The binder covers a run of β-strands and neighboring loops on a DUF4136 domain-containing protein from Hymenobacteraceae, along with part of this target's N-terminal helix. The surface mixes aromatic and aliphatic side chains with polar and charged ones. The binder, a 73-residue minibinder, pairs its fourth strand with a target strand and rests its helix nearby.

Target sequence: MKKLLVMLSILLAIGCKNEPKEAVGPPIGQSPTSENGTSKDVLPPEEWLRKHYEENLREVSDTGRVVFRLNWRRAHHPGILLRVENFPIYIEDTLFHVEQYAVSKVYLDDVNDYASSERPYLFEQRNYKISAEELERLKALANELNIWEEKSDREEIIDGSNWELEILMNGKYHLVTSNSVNPAIKRIGKEMMALARLNLPKEEIY

Starting binder: MKDLFYERLKQPPKEKFKFKIKDENGKEKNVTIYIYIDYLPDGSIIIDILIIIIDPDGDFIQIFRRLYIPPKQ

Structure prediction before any mutation:
């Protein structure tokens, strides 16, 4: 009997409101104190990657791997991680797998904390099959936008966002970040959202 | 190669539910739900909920939700 109540709670999650709950947190607009010199991109710490079941893409040696990963933090909405890759995953057991897929990971509590495993956090991850053609379109878009030559930016913005895009392709790793909503990164991010079937109101895409 | 769903699917769940639903167009979908509860040595608790929805056309959704409950002070 109590198992049915648990199942009903899970079915509410299946009902698919893609509205992240609003988070109340400190403003994001302060640059780290080490931002005065040459541009430095901030990599996710190893502990954060492990806690969130995310690979360290700089350490991937398989040159056949294609990975697009966007870590997107917003001042007034939950953080979102998007990933699109050609690595196979199993769907239900070892009998079913797909060759490429898109991921959305929405943080349902306001957890942008790289430092502590002591705080409760909740996230929801959704995985969707994509076609080889859809992956090739994303790769072509990145090349059309010249993303490999794009440089990171950092402006003093109160109540803004931060877009951290990683691309691994042909054994080459590229990281580019923007807190000014760089148009190339945003364009790639919107394609990744579409592949992950993440539908957000326009006012939440900043 | 680390795949959160694959690693969990290899473990016996605390609970497993399997049933069918119909979408708004009458299309039948298979739903499987796995629940995992880990009681860690430091007193923290991890609750993982895996939801797999598959239709006959091979389209699918995998949904993972995790709640982490830290140890009491």
């Amino acid at each position: 009997m109590k198992k049915l109540l648990v199942m009903l709670s899970i079915l509410l999650a299946i009902g698919c409101k893609n509205e992240p709950k609003e988070a109340v947190g400190p403003p994001i607009g302060q640059s780290p104190t080490s931002e005065n010199g040459t541009s430095k991109d901030v990599l996710p710490p190893e502990e954060w990657l492990r806690k969130h079941y995310e690979e360290n893409l700089r350490e991937v040696s398989d040159t056949g791997r294609v990975v697009f990963r966007l870590n997107w933090r917003r001042a007034h909405h939950p953080g979102i991680l998007l990933r699109v890759e050609n690595f196979p995953i199993y769907i239900e057991d070892t009998l079913f797998h797909v060759e490429q897929y898109a991921v959305s990971k929405v943080y349902l509590d306001d957890v942008n904390d790289y430092a502590s495993s002591e705080r409760p956090y909740l996230f929801e991850q959704r995985n969707y099959k994509i076609s080889a053609e859809e992956l090739e379109r994303l790769k072509a878009l990145a090349n059309e936008l010249n993303i490999w030559e794009e440089k990171s930016d950092r402006e003093e913005i109160i109540d803004g966002s931060n877009w951290e895009l990683e691309i691994l392709m042909n054994g080459k790793y590229h990281l580019v970040t923007s807190n000014s909503v760089n148009p190339a990164i945003k364009r790639i991010g919107k394609e990744m959202m579409a592949l992950a079937r993440l539908n957000l109101p326009k006012e939440e895409i900043y | 190669m680390k795949d959160l769903f694959y690693e969990r699917l290899k473990q016996p769940p605390k609970e497993k539910f399997k049933f069918k639903i119909k979408d708004e167009n009458g299309k039948e979908k298979n739903v499987t739900i796995y629940i995992y509860i880990d009681y860690l040595p430091d007193g923290s608790i991890i609750i993982d909920i895996l939801i797999i929805i598959i239709d006959p056309d091979g389209d699918f959704i995998q949904i993972f939700r995790r709640l982490y409950i830290p140890p009491k002070q």

All structures and binding effects here come from computer modelling, not from measurement.

## Position 60

What consequence does threonine in place of the binder's Phe60 have for binding? Predicted binding becomes weaker. From the fourth strand, the phenyl ring lies against the target's Ile91, Val98, Tyr128 and Lys129, whereas threonine only grazes target Asn127. The binder shifts and loses contacts with target Tyr90 and Glu92. A small polar side chain probably cannot fill this largely nonpolar site.

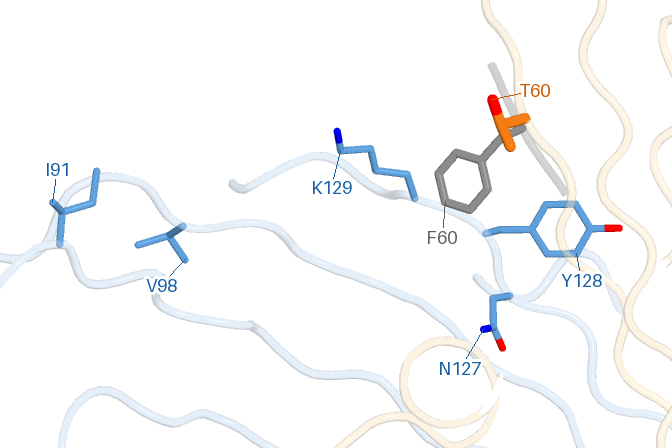
Threonine (orange) in place of the binder's Phe60 (gray), with target Ile91, Val98, Asn127, Tyr128 and Lys129 in blue. The close-ups each come from a single predicted structure, whose polar contacts are dashed; only those that persist from model to model count as bonds in the text.

## Position 6

Is binding diminished with glutamine in place of the binder's Tyr6? No, it is predicted to be enhanced. On the helix, tyrosine simply leans on target Tyr90. Glutamine keeps that contact, adds target Ile89 and hydrogen-bonds to the Tyr90 backbone, suggesting that a flexible amide suits this loop. The substitution is carried forward.

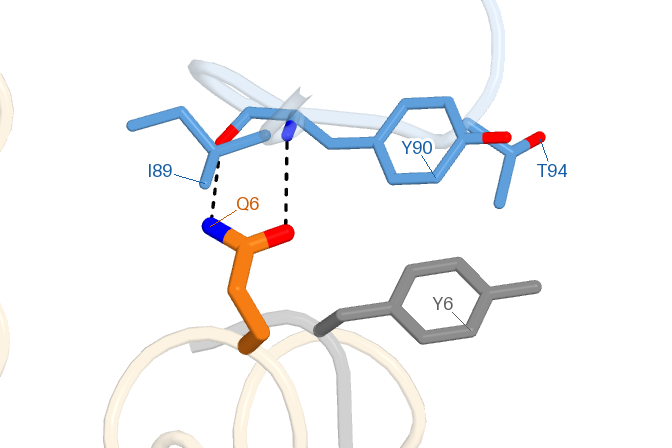
Glutamine in place of the binder's Tyr6, with target Ile89, Tyr90 and Thr94.

## Positions 4, 34 and 64

With serine in place of Leu4, phenylalanine in place of Tyr34 and tyrosine in place of Phe64, does the binder hold on as well as the best design so far? No, its modelled hold is far weaker. Position 4 still touches target Tyr53, position 64 still meets target Phe123 and Gln125, and position 34 loses only a marginal contact with target Glu92. Elsewhere, the binder's Leu9 and Ile52 part from Glu92. These modest changes neither explain so large a drop nor single out a substitution.

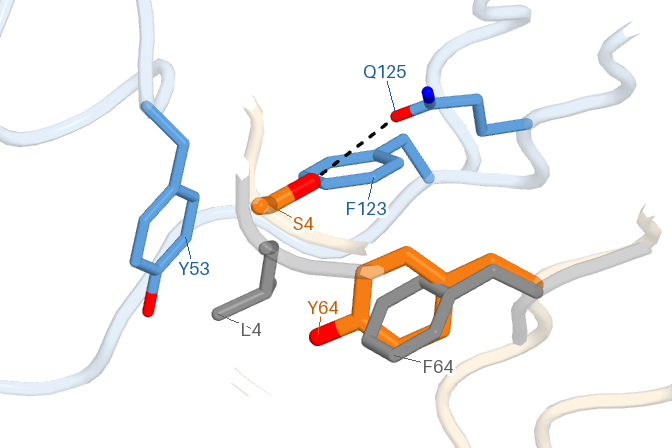
Tyrosine in place of the binder's Phe64 and serine in place of its Leu4, with target Tyr53, Phe123 and Gln125.

## Positions 6, 58 and 73

True or false: giving the binder asparagine in place of Gln6, glutamate in place of Gly58 and asparagine in place of Gln73 changes binding very little. False; predicted binding deteriorates sharply. Asn6, one methylene shorter, loses the hydrogen bond to the backbone of target Tyr90. Glu58 gains a backbone hydrogen bond to target Lys129, and position 73 loses a faint contact with target Glu118. Shorter reach at position 6 is a plausible cause, though it is not tested alone.

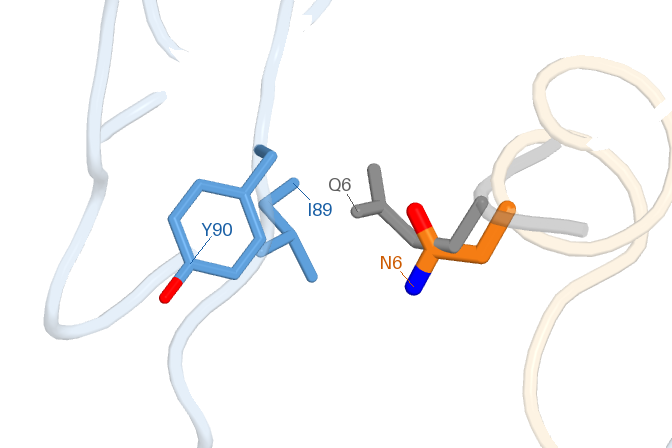
Asparagine in place of the binder's Gln6, with target Ile89 and Tyr90.

## Positions 60, 65 and 66

Is giving the binder leucine in place of Phe60, isoleucine in place of Arg65 and methionine in place of Arg66 enhancing, neutral or detrimental? It is detrimental to computed affinity. Leu60 retains only target Ile91 among the ring's partners, and Ile65 cannot keep the salt bridge to target Glu124. Met66 trades a hydrogen bond to target Tyr53 for packing against that residue and target Tyr121. The binder also shifts, and any of these changes could contribute.

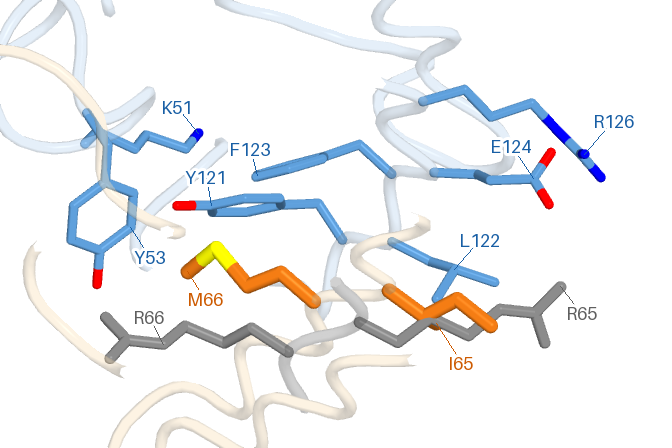
Methionine in place of the binder's Arg66 and isoleucine in place of its Arg65, with target Tyr53, Tyr121, Phe123 and Glu124.

## Position 62

What does asparagine in place of the binder's Gln62 do to binding? Binding becomes weaker in the model. Both amides hydrogen-bond to target Asn127, but only glutamine also reaches from the fourth strand to the backbone of target Tyr90 and Ile91. The binder's Gln6 loses its bond to that loop too. Glutamine's extra length appears necessary to bridge the target's strand and loop.

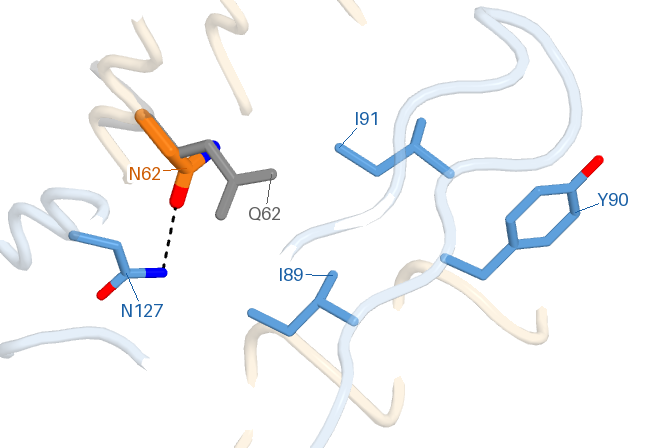
Asparagine in place of the binder's Gln62, with target Ile89, Tyr90, Ile91 and Asn127.

## Position 5

Is binding diminished in the variant with leucine in place of the binder's Phe5? No, predicted binding is enhanced. Phenylalanine only brushes the target's Ile91 and Asn127, while leucine settles against its Gln125. The smaller, branched side chain may fit better between the binder's helix and the target's strand, despite some contacts lost elsewhere. Leu5 joins Gln6 in the best design so far.

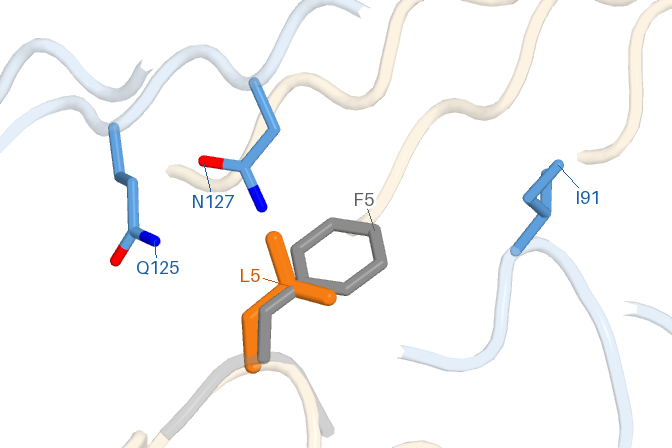
Leucine in place of the binder's Phe5, with target Ile91, Gln125 and Asn127.

## Position 14

Does the binder hold on as well with leucine in place of Lys14? Yes, it is expected to hold about as well. Neither side chain makes lasting contact with the target from this spot on the first strand, which probably explains why removing the charge matters little. Lysine stays.

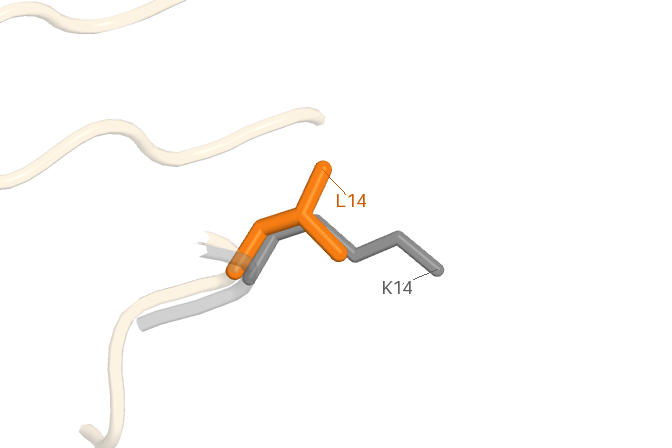
Leucine in place of the binder's Lys14, with no target residue near enough to draw.

## Position 68

True or false: compared with the best design so far, tryptophan in place of the binder's Tyr68 changes binding very little. True, as predicted. Both rings, near the end of the fourth strand, rest on target Arg119 and Leu122. Tryptophan also reaches target Pro120, without evident benefit, and this variant is set aside.

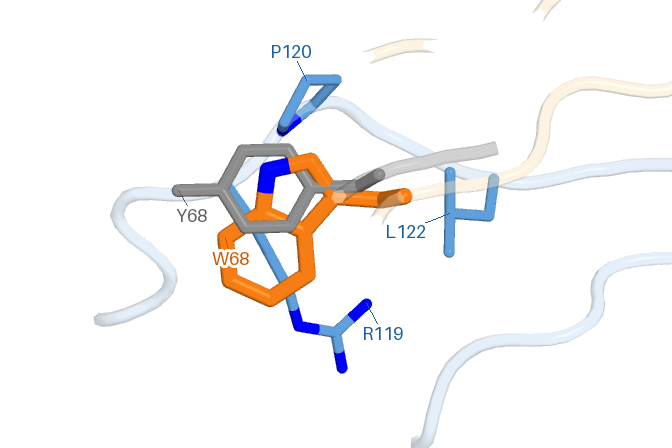
Tryptophan in place of the binder's Tyr68, with target Arg119, Pro120 and Leu122.

## Position 64

Is alanine in place of the binder's Phe64 enhancing, neutral or detrimental? It is detrimental to predicted affinity. The backbone hydrogen bond with target Gln125 survives, but the packing against target Phe123 disappears. Strand pairing alone apparently cannot make up for the nonpolar surface buried between the two rings.

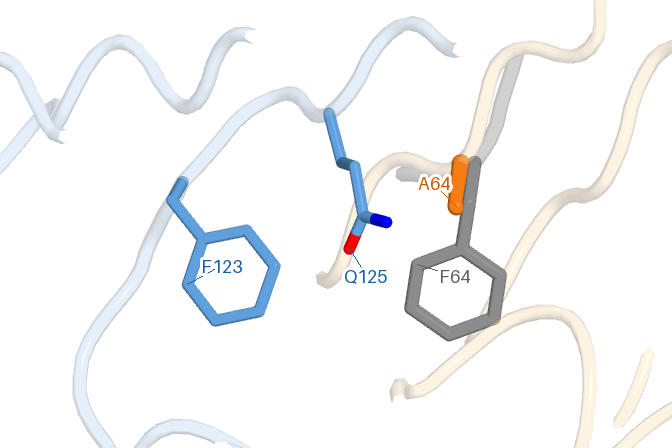
Alanine in place of the binder's Phe64, with target Phe123 and Gln125.

## Position 30

What consequence does threonine in place of the binder's Asn30 have? Essentially none; computed binding is about the same. This second-strand position has no persistent target partner before or after, so the exchange of small polar residues likely leaves little to gain or lose. Asparagine stays.

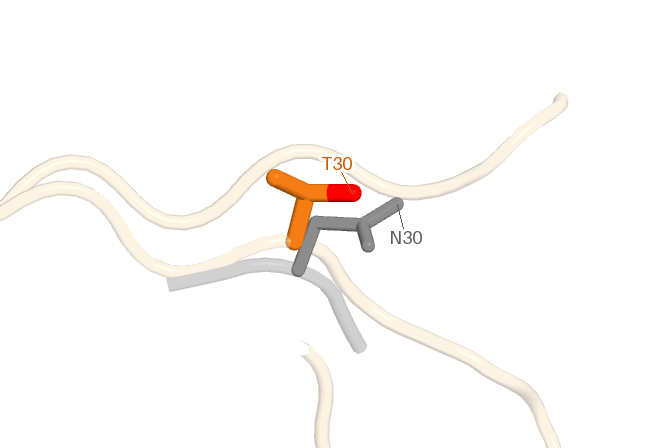
Threonine in place of the binder's Asn30, with no target residue close enough to show.

## Positions 15, 53 and 58

Is binding diminished when the binder has glycine in place of Glu15, glutamine in place of Ile53 and arginine in place of Gly58? Yes, modelled binding is diminished. Positions 15 and 53 engage the target in neither design, and position 58 exchanges a glancing contact with target Lys129 for packing against target Phe96. These contacts do not explain the decline. Glycine and the loss of an isoleucine might unsettle the binder's own strands.

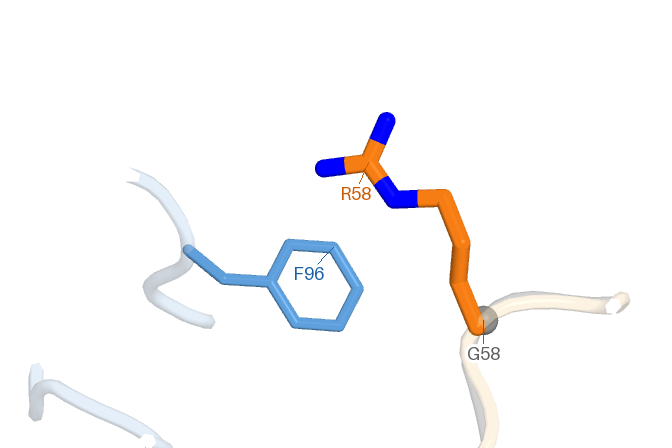
Arginine in place of the binder's Gly58, with target Phe96.

## Position 67

With glycine in place of Leu67, does the binder still hold on as well as before? Yes, about as well, according to the prediction. Although it lies in the pairing strand, leucine has no stable target contact in this design, and glycine merely skims target Leu122. Little packing seems to be at stake, and leucine is retained.

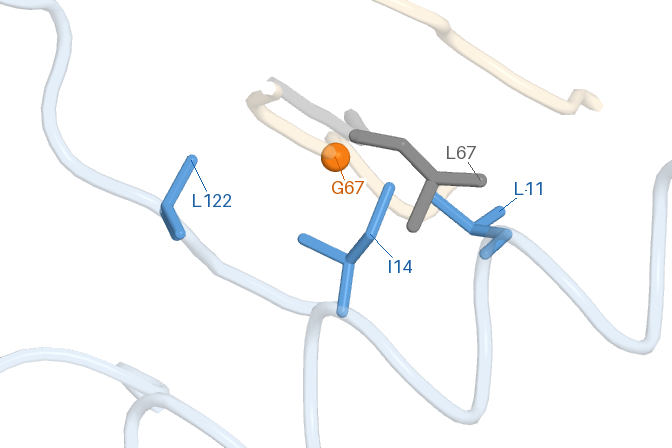
Glycine in place of the binder's Leu67, with target Leu11, Ile14 and Leu122.

## Position 52

True or false: leucine in place of the binder's Ile52 changes binding very little. True; predicted binding hardly moves. From the third strand, isoleucine touches target Ile91 and Glu92, while leucine keeps only Glu92. The loss may be tolerable because other binder residues also cover target Ile91. The substitution is not kept.

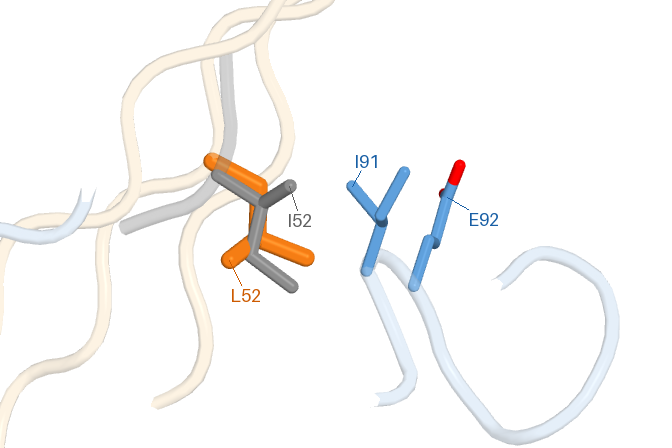
Leucine in place of the binder's Ile52, with target Ile91 and Glu92.

## Position 63

How should proline in place of the binder's Ile63 be classified: enhancing, neutral or detrimental? It is strongly detrimental to computed affinity. Isoleucine lies against target Glu124 and Arg126, whereas proline scarcely reaches target Gln125 and Arg126. Proline also lacks a backbone NH and restricts the chain's angles, so it probably strains the middle of the pairing strand.

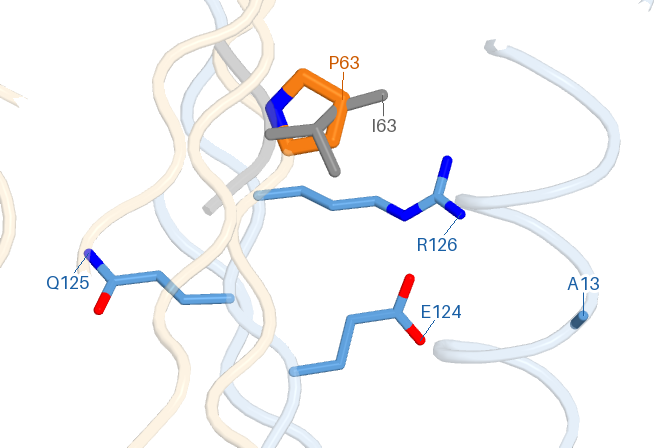
Proline in place of the binder's Ile63, with target Glu124, Gln125 and Arg126.

## Positions 5, 6 and 52

What happens when the binder has tyrosine in place of Leu5, serine in place of Gln6 and leucine in place of Ile52? Predicted binding becomes much weaker. Tyr5 loses the contact with target Gln125, Ser6 loses the hydrogen bond to the target's Tyr90 backbone, and Leu52 only grazes target Ile91 as the binder shifts. Leu52 alone is about neutral, so suspicion falls on the helix substitutions, whose effects cannot be separated.

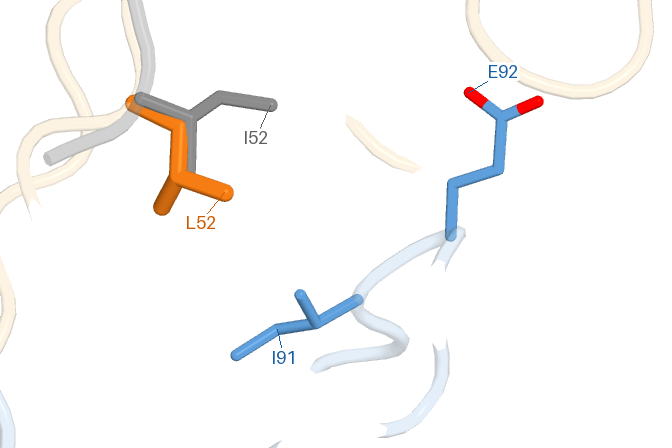
Leucine in place of the binder's Ile52 in this combined variant, with target Ile91 and Glu92.

## Positions 2, 66 and 68

Is binding diminished when the binder has arginine in place of Lys2, histidine in place of Arg66 and tryptophan in place of Tyr68? No, it is predicted to be enhanced, and all three substitutions are kept.

In the binder's N-terminal loop, lysine touches only target Glu55. Arginine, with its broad guanidinium group, adds packing against target Phe87, a salt bridge to target Glu85 and a hydrogen bond to target Tyr101, though it approaches the like charges of the target's Arg65 and Arg83. Where Arg66 rests on target Leu122, histidine nestles among the target's aromatic Tyr53, Tyr121 and Phe123, and pairs with the Phe123 backbone. Position 68 moves from target Arg119 and Leu122 to target Ser117 and Tyr121, pairing with the latter's backbone. Trp68 alone changes little, so the gain probably involves Arg2, His66 or the combination.

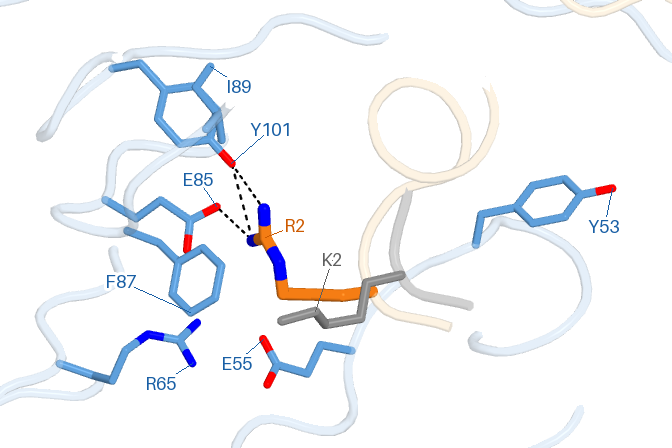
Arginine in place of the binder's Lys2, with target Glu55, Arg65, Glu85, Phe87 and Tyr101.

## What the predictions favor

The best design overall carries Arg2, Leu5, Gln6, His66 and Trp68. Its interface is modelled with confidence, and its predicted binding is far better than that of the starting binder.

Its sequence: MRDLLQERLKQPPKEKFKFKIKDENGKEKNVTIYIYIDYLPDGSIIIDILIIIIDPDGDFIQIFRHLWIPPKQ

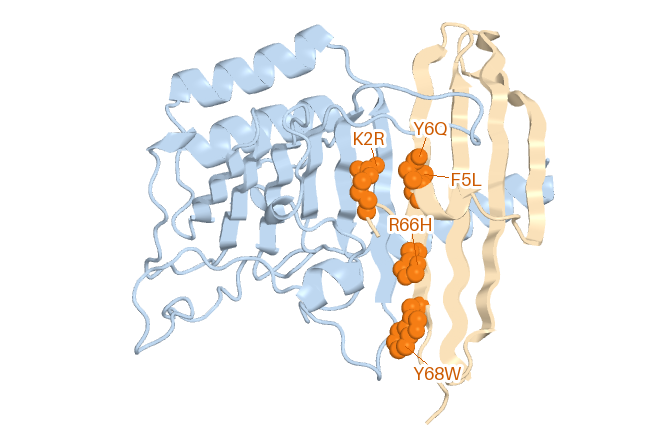
The whole final complex, with the target in pale blue, the binder in pale orange and side chains that differ from the start as orange spheres.

The predictions favor a binder whose fourth strand pairs with the target from Tyr121 to Asn127. Along that binder strand, they favor phenylalanine at 60 and 64 for nonpolar packing, glutamine at 62 to reach the target's loop backbone, and a strand-forming residue such as isoleucine at 63. On the binder's helix, they prefer leucine at 5 and glutamine at 6. Arginine at 2, histidine at 66 and tryptophan at 68 are favored as a set, while the single substitutions tried at 14, 30, 52 and 67 make little difference.

The predictions argue against small side chains at binder positions 60 and 64, a shorter amide at 62 and, most strongly, proline at 63. Shortening Gln6, placing tyrosine at 5 or 64, and giving up the salt bridge from the binder's Arg65 also look risky, though that evidence comes only from combined substitutions.